# Shaping a Nanobody for a Greasy, Arginine-Rich Surface on a Bacterial Acetyltransferase

The target is the bacterial [ribosomal protein bS18]-alanine N-acetyltransferase, an enzyme that acetylates the N-terminal alanine of a ribosomal protein. The binder is a nanobody. Both chains are numbered sequentially from their first residue.

Target sequence: MTEHDLLEVVEIEEESGLSRWGWAAYYAELQGNNRDLMLVARAPESKAPRVSHKLASYIVARVGANELHINNVAVRERYRRQGIGLTLLGRILEVGRRRGVNAAFLELRAGNAAALSLYEKCGFRVTARRQNYYSEPTEDALVMTIQLGRNA

Starting nanobody: QVQLQESGGGLVQPGGSLRLSCAASGRSISTYNVSWFRQAPGKEREFVATAFRPGGVTFYADSVQGRFTVSRDNAKNTVYLQMNSLKPEDTAVYYCAISEAHSNPLDPDYWGQGTQVTVSS

A model of the two together, with the target as the first chain:
């Protein structure tokens, strides 16, 4: 991911109803030590409209306290079911392992069956439910985790 | 059964370019995600790039983004890795690998034998 991707990343964030980081937070993260945790898959030029479709998908994560928090992952609807989300998630988990991270976790809307299925394929398990965690609309979150340690 | 054969490796100066080819036989690559990996001596094998099926979507490791281009020619049953602005750090054995769309592309189902790329100052 580069600074030139960020307008489209924010667009995908908004279209997907994800937790808002916004442009400034993504830009600040790119300047820090987490650039290797900010990944994009790129759409083909011949298929993407000029105005909005350089990116097919993105993922961002942060490391803190030996844990990897997957903050946002999205695949544009037209590119789903091609293994893109699984690849970006798998790559983020591998980067986390190389950084010495012992576990990864994320939150998702409880009604997001597609995201739940994707995370389960990566080896995540539901470990908690947070009542009324999301707003607009109000919805519970599922907390999912995976162990990344050598003996996990 | 599928067999993958890489070619196009060699010795190149820093800043130079190489094009690797991965020819498949036994199965059509049109139904697979095709990835490139590399392994330098004494290091773990690392991900380089993926060309997703049915084609067009690509994903790159940060270390090669903007310098390497993965492409596929389904009619020739071949995947290419165009490597530009090569650095000594790109020295490795390069492997192509394929995975089904429901498989983890980072744990591929089939591997090639590898081709050596050496970037020497």
């Amino acid at each position: 991911m580069t600074e030139h991707d960020l307008l489209e990343v924010v667009e995908i964030e908004e279209e997907s109803g994800l937790s808002r980081w916004g442009w400034a937070a993504y830009y600040a993260e790119l300047q820090g030590n987490n650039r290797d945790l900010m990944l994009v898959a790129r759409a083909p030029e011949s298929k993407a409209p000029r105005v909005s479709h350089k990116l097919a998908s993105y993922i961002v994560a942060r490391v803190g306290a030996n844990e990897l928090h997957i903050n946002n992952v999205a695949v544009r609807e037209r590119y789903r079911r091609q293994g893109i989300g699984l690849t970006l998630l798998g790559r983020i988990l591998e980067v986390g392992r190389r950084r010495g991270v012992n576990a990864a976790f994320l939150e998702l809307r409880a009604g997001n069956a597609a995201a739940l299925s994707l995370y389960e394929k990566c080896g995540f398990r539901v470990t908690a439910r947070r009542q009324n965690y999301y707003s607009e609309p109000t919805e519970d979150a599922l907390v999912m985790t995976i162990q990344l340690g050598r003996n996990a | 059964q599928v067999q993958l054969q890489e070619s196009g490796g060699g010795l190149v100066q820093p800043g130079g370019s190489l094009r690797l080819s991965c020819a498949a036989s036994g199965r059509s690559i049109s139904t697979y995600n095709v990835s490139w990996f590399r392994q330098a001596p004494g290091k773990e094998r690392e991900f380089v790039a993926t060309a997703f099926r049915p084609g067009g979507v690509t994903f790159y490791a940060d270390s090669v983004q903007g310098r390497f281009t993965v492409s596929r020619d389904n009619a020739k049953n071949t995947v290419y890795l165009q490597m530009n602005s090569l650095k000594p750090e790109d020295t490795a054995v390069y492997y192509c690998a394929i995975s089904e769309a429901h498989s983890n592309p980072l744990d591929p189902d089939y591997w090639g034998q590898g081709t050596q790329v050496t970037v020497s100052s």

The site poses a mixed chemical problem. Target residues Leu39, Val40, Ala41, Ile84, Leu86 and Leu88 offer nonpolar surface, while Arg42, Arg80, Arg81 and Arg91 bring positive charge. A loop from Arg80 to Gly83 also exposes backbone that can form hydrogen bonds. A binder must cover the greasy parts without wasting the polar ones.

The starting nanobody mostly uses its second and third binding loops, CDR2 and CDR3. Each candidate below makes one replacement in the current lead, and becomes the new lead only if it is predicted to be better. Both the structures and the outcomes are computed from models of the complex; none is a laboratory measurement.

## Asn104Ser

The first candidate replaces Asn104, in the nanobody's CDR3, with serine. Predicted affinity is higher, so Ser104 is carried forward. Asn104 makes only slight contact with target Leu86, whereas Ser104 rests firmly against it. Elsewhere, the side chain of binder Arg53 gains a hydrogen bond to the backbone of target Arg81, and binder Glu44 no longer sits near the like-charged target Glu94. The smaller serine may simply fit more closely against the leucine.

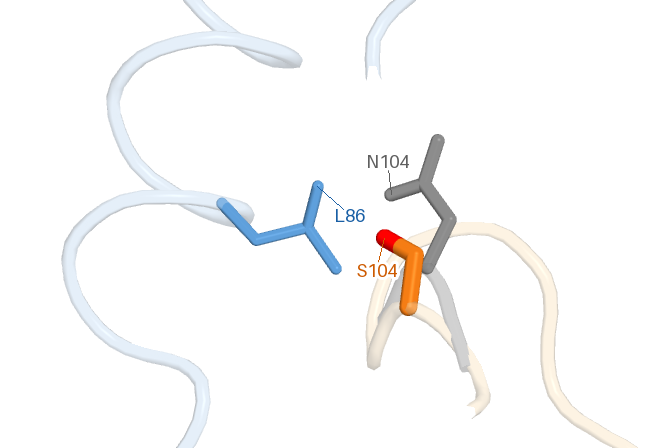
Asn104Ser in close-up, with the old asparagine in gray, the new serine in orange and target Leu86 in blue. Each close-up shows one of several predicted models, with close polar atoms joined by dashes; the text follows the consensus of the predictions, so the two can differ.

## Leu106Lys

Next, Leu106 in CDR3 becomes lysine. This replacement is expected to reduce affinity, and the current lead stays. Leu106 covers target Thr87, Gly90 and Arg91; Lys106 keeps no steady contact with the target. Binder Glu44 does gain salt bridges with target Arg97 and Arg98, though it also returns to the neighborhood of Glu94. Those distant gains do not appear to make up for the lost nonpolar contact, and a positive charge is an unlikely partner for Arg91.

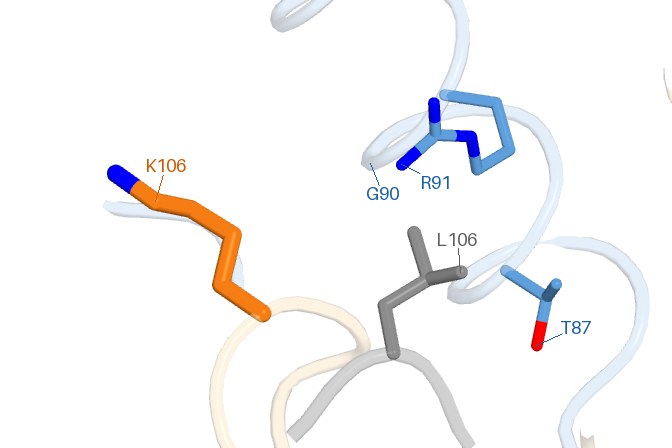
Leu106Lys, shown with target Thr87, Gly90 and Arg91.

## Phe52Ile

This candidate exchanges Phe52, in CDR2, for isoleucine. It is predicted to be strongly damaging, so phenylalanine remains. In the current lead, the aromatic ring lies against target Gly83, Ile84 and Thr87. With Ile52, the modeling finds no placement it can trust, so the new contacts cannot be read in detail. A plausible reason is that isoleucine, though nonpolar, lacks the broad aromatic face that covers this patch.

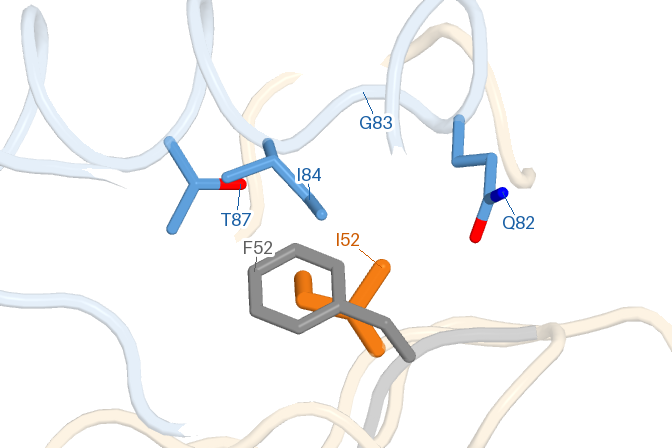
Phe52Ile, shown with target Gln82, Gly83, Ile84 and Thr87.

## Leu106Val

Position 106 is tested again, now with valine in place of leucine. The change is predicted to destabilize the complex, and Leu106 is retained. Valine preserves the nonpolar character but is shorter, and of the three target residues leucine touches, it holds on to Gly90 alone, losing Thr87 and Arg91. Binder Glu44 also comes back near target Glu94. The likely lesson is one of reach: greasy character alone does not suffice if the side chain is too small.

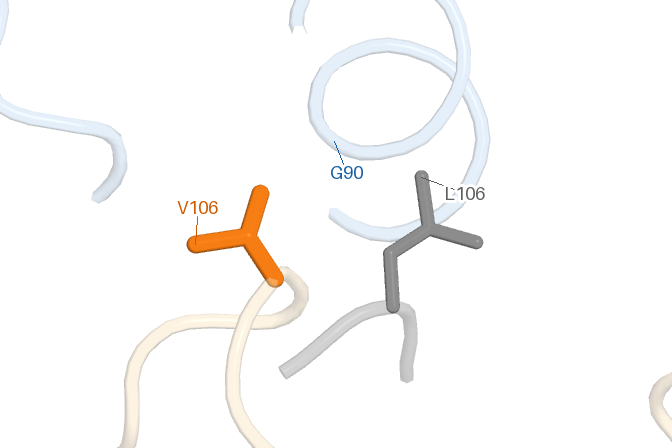
Leu106Val near target Gly90, with the old binder laid onto the new pose.

## Val57Ile

Here Val57, in CDR2, gains one carbon by becoming isoleucine. The replacement is predicted to be highly deleterious, and valine stays. This is surprising from the contacts: Ile57 keeps valine's neighbors, target Ala56, Tyr79 and Ile84, and adds Ala43. Binder Ala101 even gains a backbone-to-backbone hydrogen bond with target Gly83, although Arg53 loses its bond to the backbone of Arg81. These changes do not fully explain so large a drop; the space around valine may be too tight for a bulkier side chain.

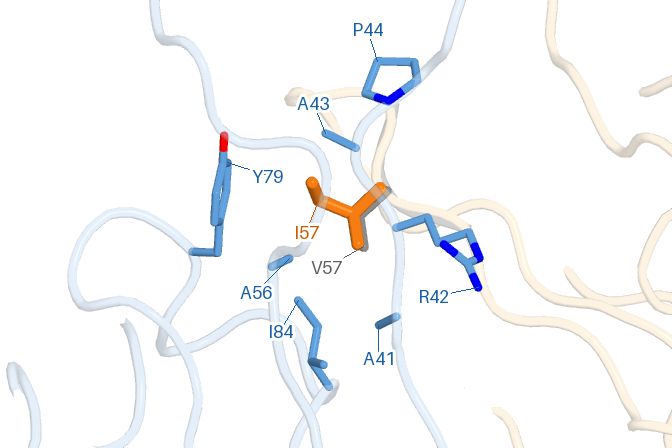
Val57Ile, shown among target residues including Ala43, Ala56, Tyr79 and Ile84.

## Pro105Lys

Pro105, in CDR3 between Ser104 and Leu106, is replaced by lysine. Predicted affinity is much lower, and the lead keeps its proline. Pro105 only grazes target Gly83 and Thr87, so the lost contact looks too small to account for the result. The lysine version has no dependable modeled position. Placing a mobile positive charge near an arginine-rich surface could contribute, but the contacts do not settle the matter.

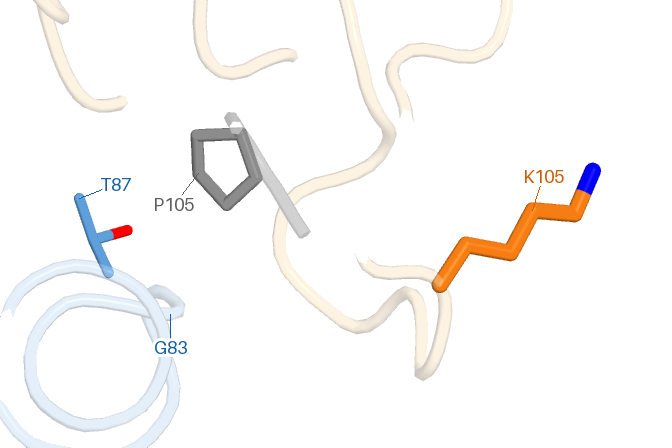
Pro105Lys near target Gly83 and Thr87, with the variant laid onto the earlier design's pose.

## Ala101Pro

Ala101, also in CDR3, becomes proline. The replacement is predicted to be neutral, so the current lead is unchanged. Neither alanine nor proline has a steady contact with the target, which fits the absence of a clear effect. A residue that does not take part in the interface can still matter by shaping its loop, but no such influence is evident here.

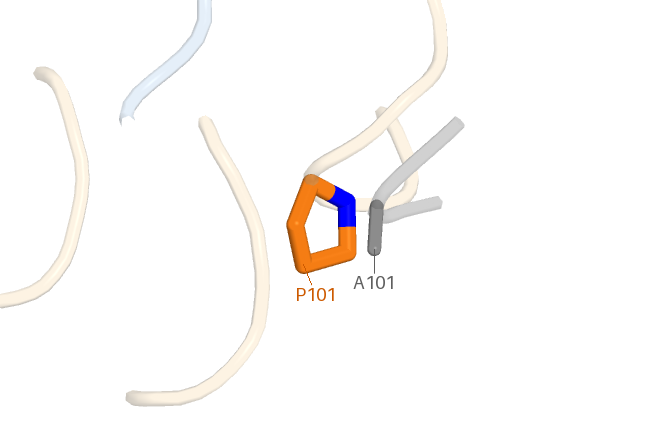
Ala101Pro, at a position where no target residue is close enough to be drawn.

## Val57Gln

Back at position 57, valine gives way to glutamine, which is longer and polar. The outcome is predicted to be severely damaging, and Val57 is kept. Valine sits against target Ala56, Tyr79 and Ile84, a largely nonpolar setting. Glutamine yields no pose that can be relied on. Its extra length and its polar amide are both poor matches for the space valine fills, though this candidate cannot separate the two.

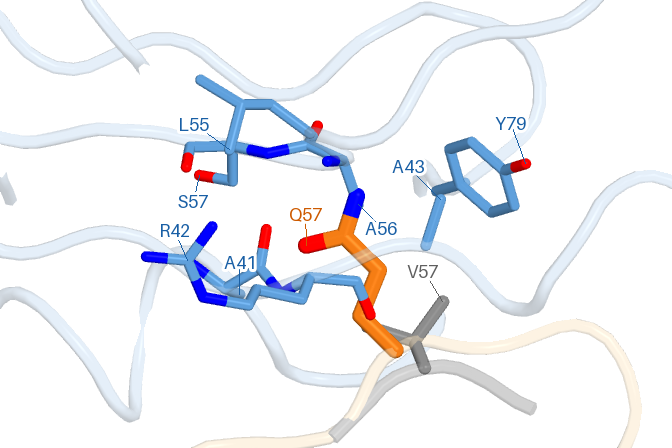
Val57Gln, shown with target residues including Ala41, Ala56 and Tyr79, with the variant laid onto the earlier design's pose.

## Phe52Leu

Leucine now takes the place of Phe52. Like the isoleucine tried there before, it is expected to reduce affinity greatly, and the lead retains phenylalanine. The ring's contacts with target Gly83, Ile84 and Thr87 are again replaced by an arrangement the modeling cannot pin down. Two differently shaped nonpolar side chains therefore fall short, which suggests that this position benefits from an aromatic ring and not just from greasiness.

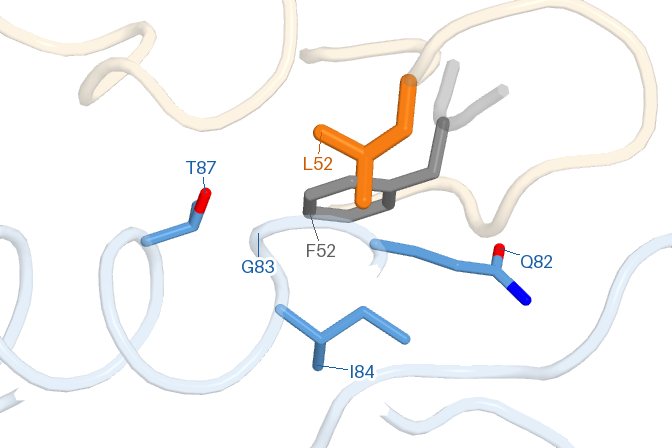
Phe52Leu, shown with target Gln82, Gly83, Ile84 and Thr87.

## Gly56Gln

Gly56, in CDR2, is replaced by glutamine. This much larger side chain is predicted to be tolerated, with no real change in affinity, and glycine stays in the lead. Gly56 lightly meets target Arg42, Ala43 and Pro44; Gln56 has similarly faint contact with Arg42 and Pro44. Neighboring Val57 also picks up target Ala41. The added bulk apparently finds room at the edge of the interface without securing a useful new grip.

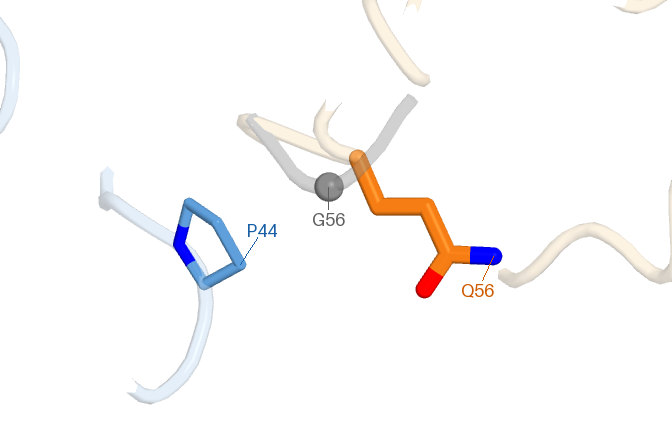
Gly56Gln, shown with target Pro44.

## Val57Tyr

The next replacement at position 57 is tyrosine, large and aromatic. It is predicted to be profoundly destabilizing, so valine remains in the lead. Val57's contacts with target Ala56, Tyr79 and Ile84 give way to a placement too uncertain to interpret. Isoleucine, glutamine and tyrosine differ in polarity and shape, but all are larger than valine. Limited space is the simplest explanation that fits all three.

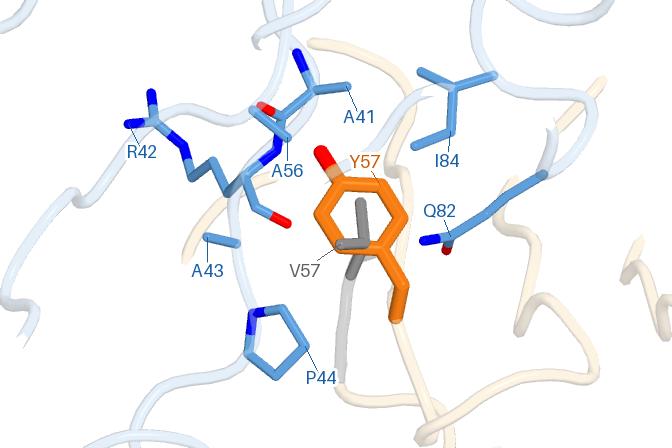
Val57Tyr, shown among target residues including Ala41, Ala56 and Ile84.

## Pro54Tyr

Pro54, in CDR2, becomes tyrosine. The replacement is predicted to be advantageous, and Tyr54 joins Ser104 in the current lead. Proline has only slight contact with target Gln82. Tyrosine rests against Gln82, its backbone hydrogen-bonds to that same residue, and its side chain hydrogen-bonds to the backbone of target Arg80. Binder Arg53 also gains a hydrogen bond from its own backbone to Gln82. The larger side chain and the added polar contacts probably both help to engage this loop.

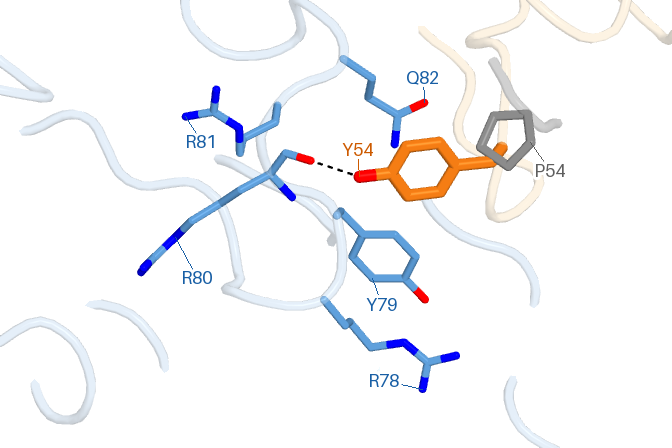
Pro54Tyr, shown with target residues including Arg80, Arg81 and Gln82.

## Thr58Ser

Thr58, in CDR2, is trimmed to serine. Predicted affinity is essentially unchanged, and the lead keeps threonine. The key contact here is a hydrogen bond between the binder's backbone and the backbone of target Arg42, and it is present with either residue. Because the side chain is not part of that bond, losing threonine's methyl group would be expected to matter little.

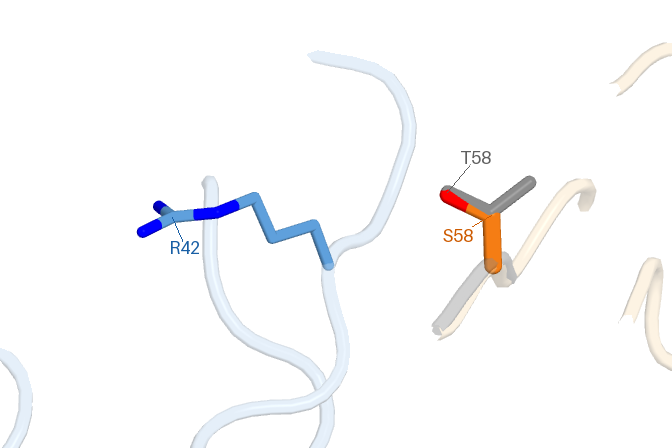
Thr58Ser, shown with target Arg42.

## Tyr54Lys

The newly introduced Tyr54 is now exchanged for lysine. The swap is predicted to be neutral, so tyrosine stays. Lys54 reproduces all the listed contacts: its side chain hydrogen-bonds to the backbone of target Arg80, its backbone hydrogen-bonds to Gln82, and it lies against Gln82. An aromatic ring is evidently not essential here, and even a positive charge is accepted beside the arginines, perhaps because the same contacts survive.

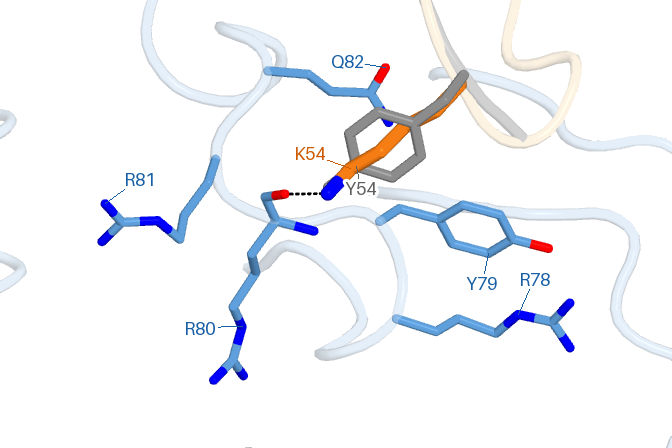
Tyr54Lys, shown with target residues including Arg80 and Gln82.

## Tyr54Phe

Phenylalanine replaces Tyr54, which removes only the hydroxyl group. No meaningful change in affinity is predicted, and the lead again stays as it is. The side-chain hydrogen bond to the backbone of target Arg80 disappears, but Phe54 still covers Gln82, adds contact with Tyr79 and keeps its backbone hydrogen bond to Gln82. The extra nonpolar contact may offset the lost polar one.

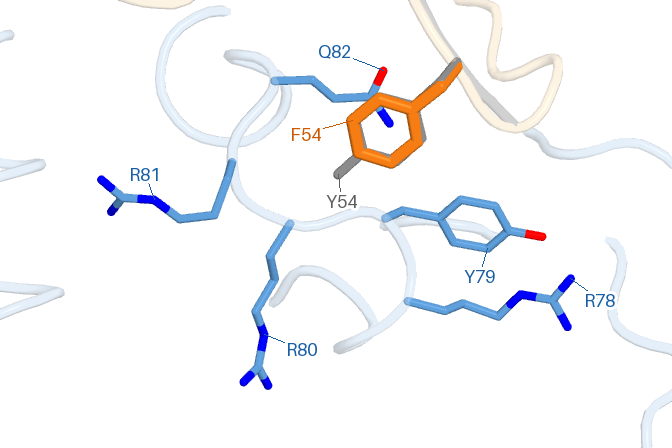
Tyr54Phe, shown with target residues including Tyr79, Arg80 and Gln82.

## Phe59Met

Finally, Phe59, in CDR2, becomes methionine. The change is predicted to be deleterious, and phenylalanine is retained. Phe59 spans target Leu39, Val40, Ala41, Thr87, Leu88 and Arg91. Methionine keeps only Thr87, Leu88 and Arg91, giving up the whole strand side of the patch. Binder Phe52 also loses its contact with Gln82, and Glu44 again nears target Glu94. Methionine is nonpolar but not aromatic, and it seems unable to cover the same breadth.

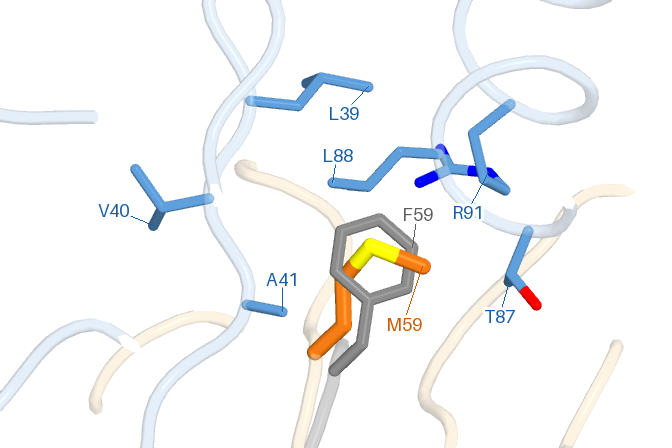
Phe59Met, shown with target Leu39, Val40, Ala41, Thr87, Leu88 and Arg91.

## The resulting design

The best design overall carries two replacements, Asn104Ser and Pro54Tyr, and its predicted affinity is much higher than that of the starting nanobody.

Final nanobody: QVQLQESGGGLVQPGGSLRLSCAASGRSISTYNVSWFRQAPGKEREFVATAFRYGGVTFYADSVQGRFTVSRDNAKNTVYLQMNSLKPEDTAVYYCAISEAHSSPLDPDYWGQGTQVTVSS

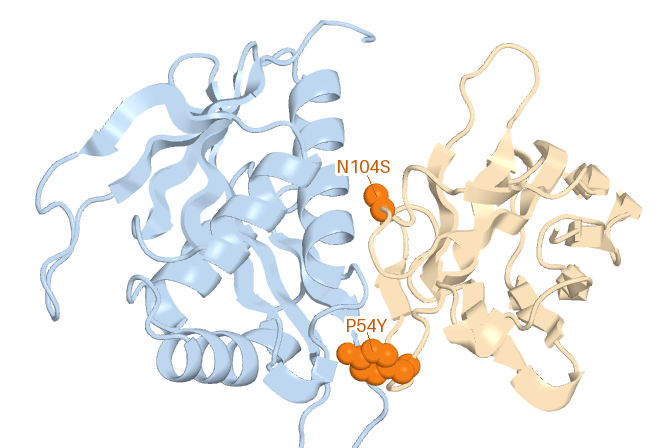
The whole final complex, with the target in pale blue, the binder in pale orange and the side chains that differ from the start as orange spheres.

## What this target wants from a binder

The predictions favor a nonpolar core built from CDR2 and CDR3. Binder positions 52 and 59 favor phenylalanine: isoleucine and leucine fail at the first, and methionine falls short at the second. Position 57 favors compact valine, since every larger replacement tried there is predicted to be strongly harmful. Position 106 favors leucine, which is long enough to reach target Thr87, Gly90 and Arg91; valine is too short, and lysine loses the contact.

Around the target's Arg80 to Gly83 loop, the predictions favor a side chain at position 54 that extends beyond proline's reach. Tyrosine, lysine and phenylalanine perform alike, so contact with Gln82 and the backbone hydrogen bond they share look more important than any one chemical group. At position 104, a small serine against Leu86 is preferred to asparagine, although other contacts shift with it, so the cause is not isolated.

Positions 56, 58 and 101 tolerate the single replacement tried at each, which makes them less promising places to seek gains. Lysine at position 105 is best avoided, even though the contacts do not explain why. The broader advice is to match size as carefully as polarity, and to judge positive charge position by position.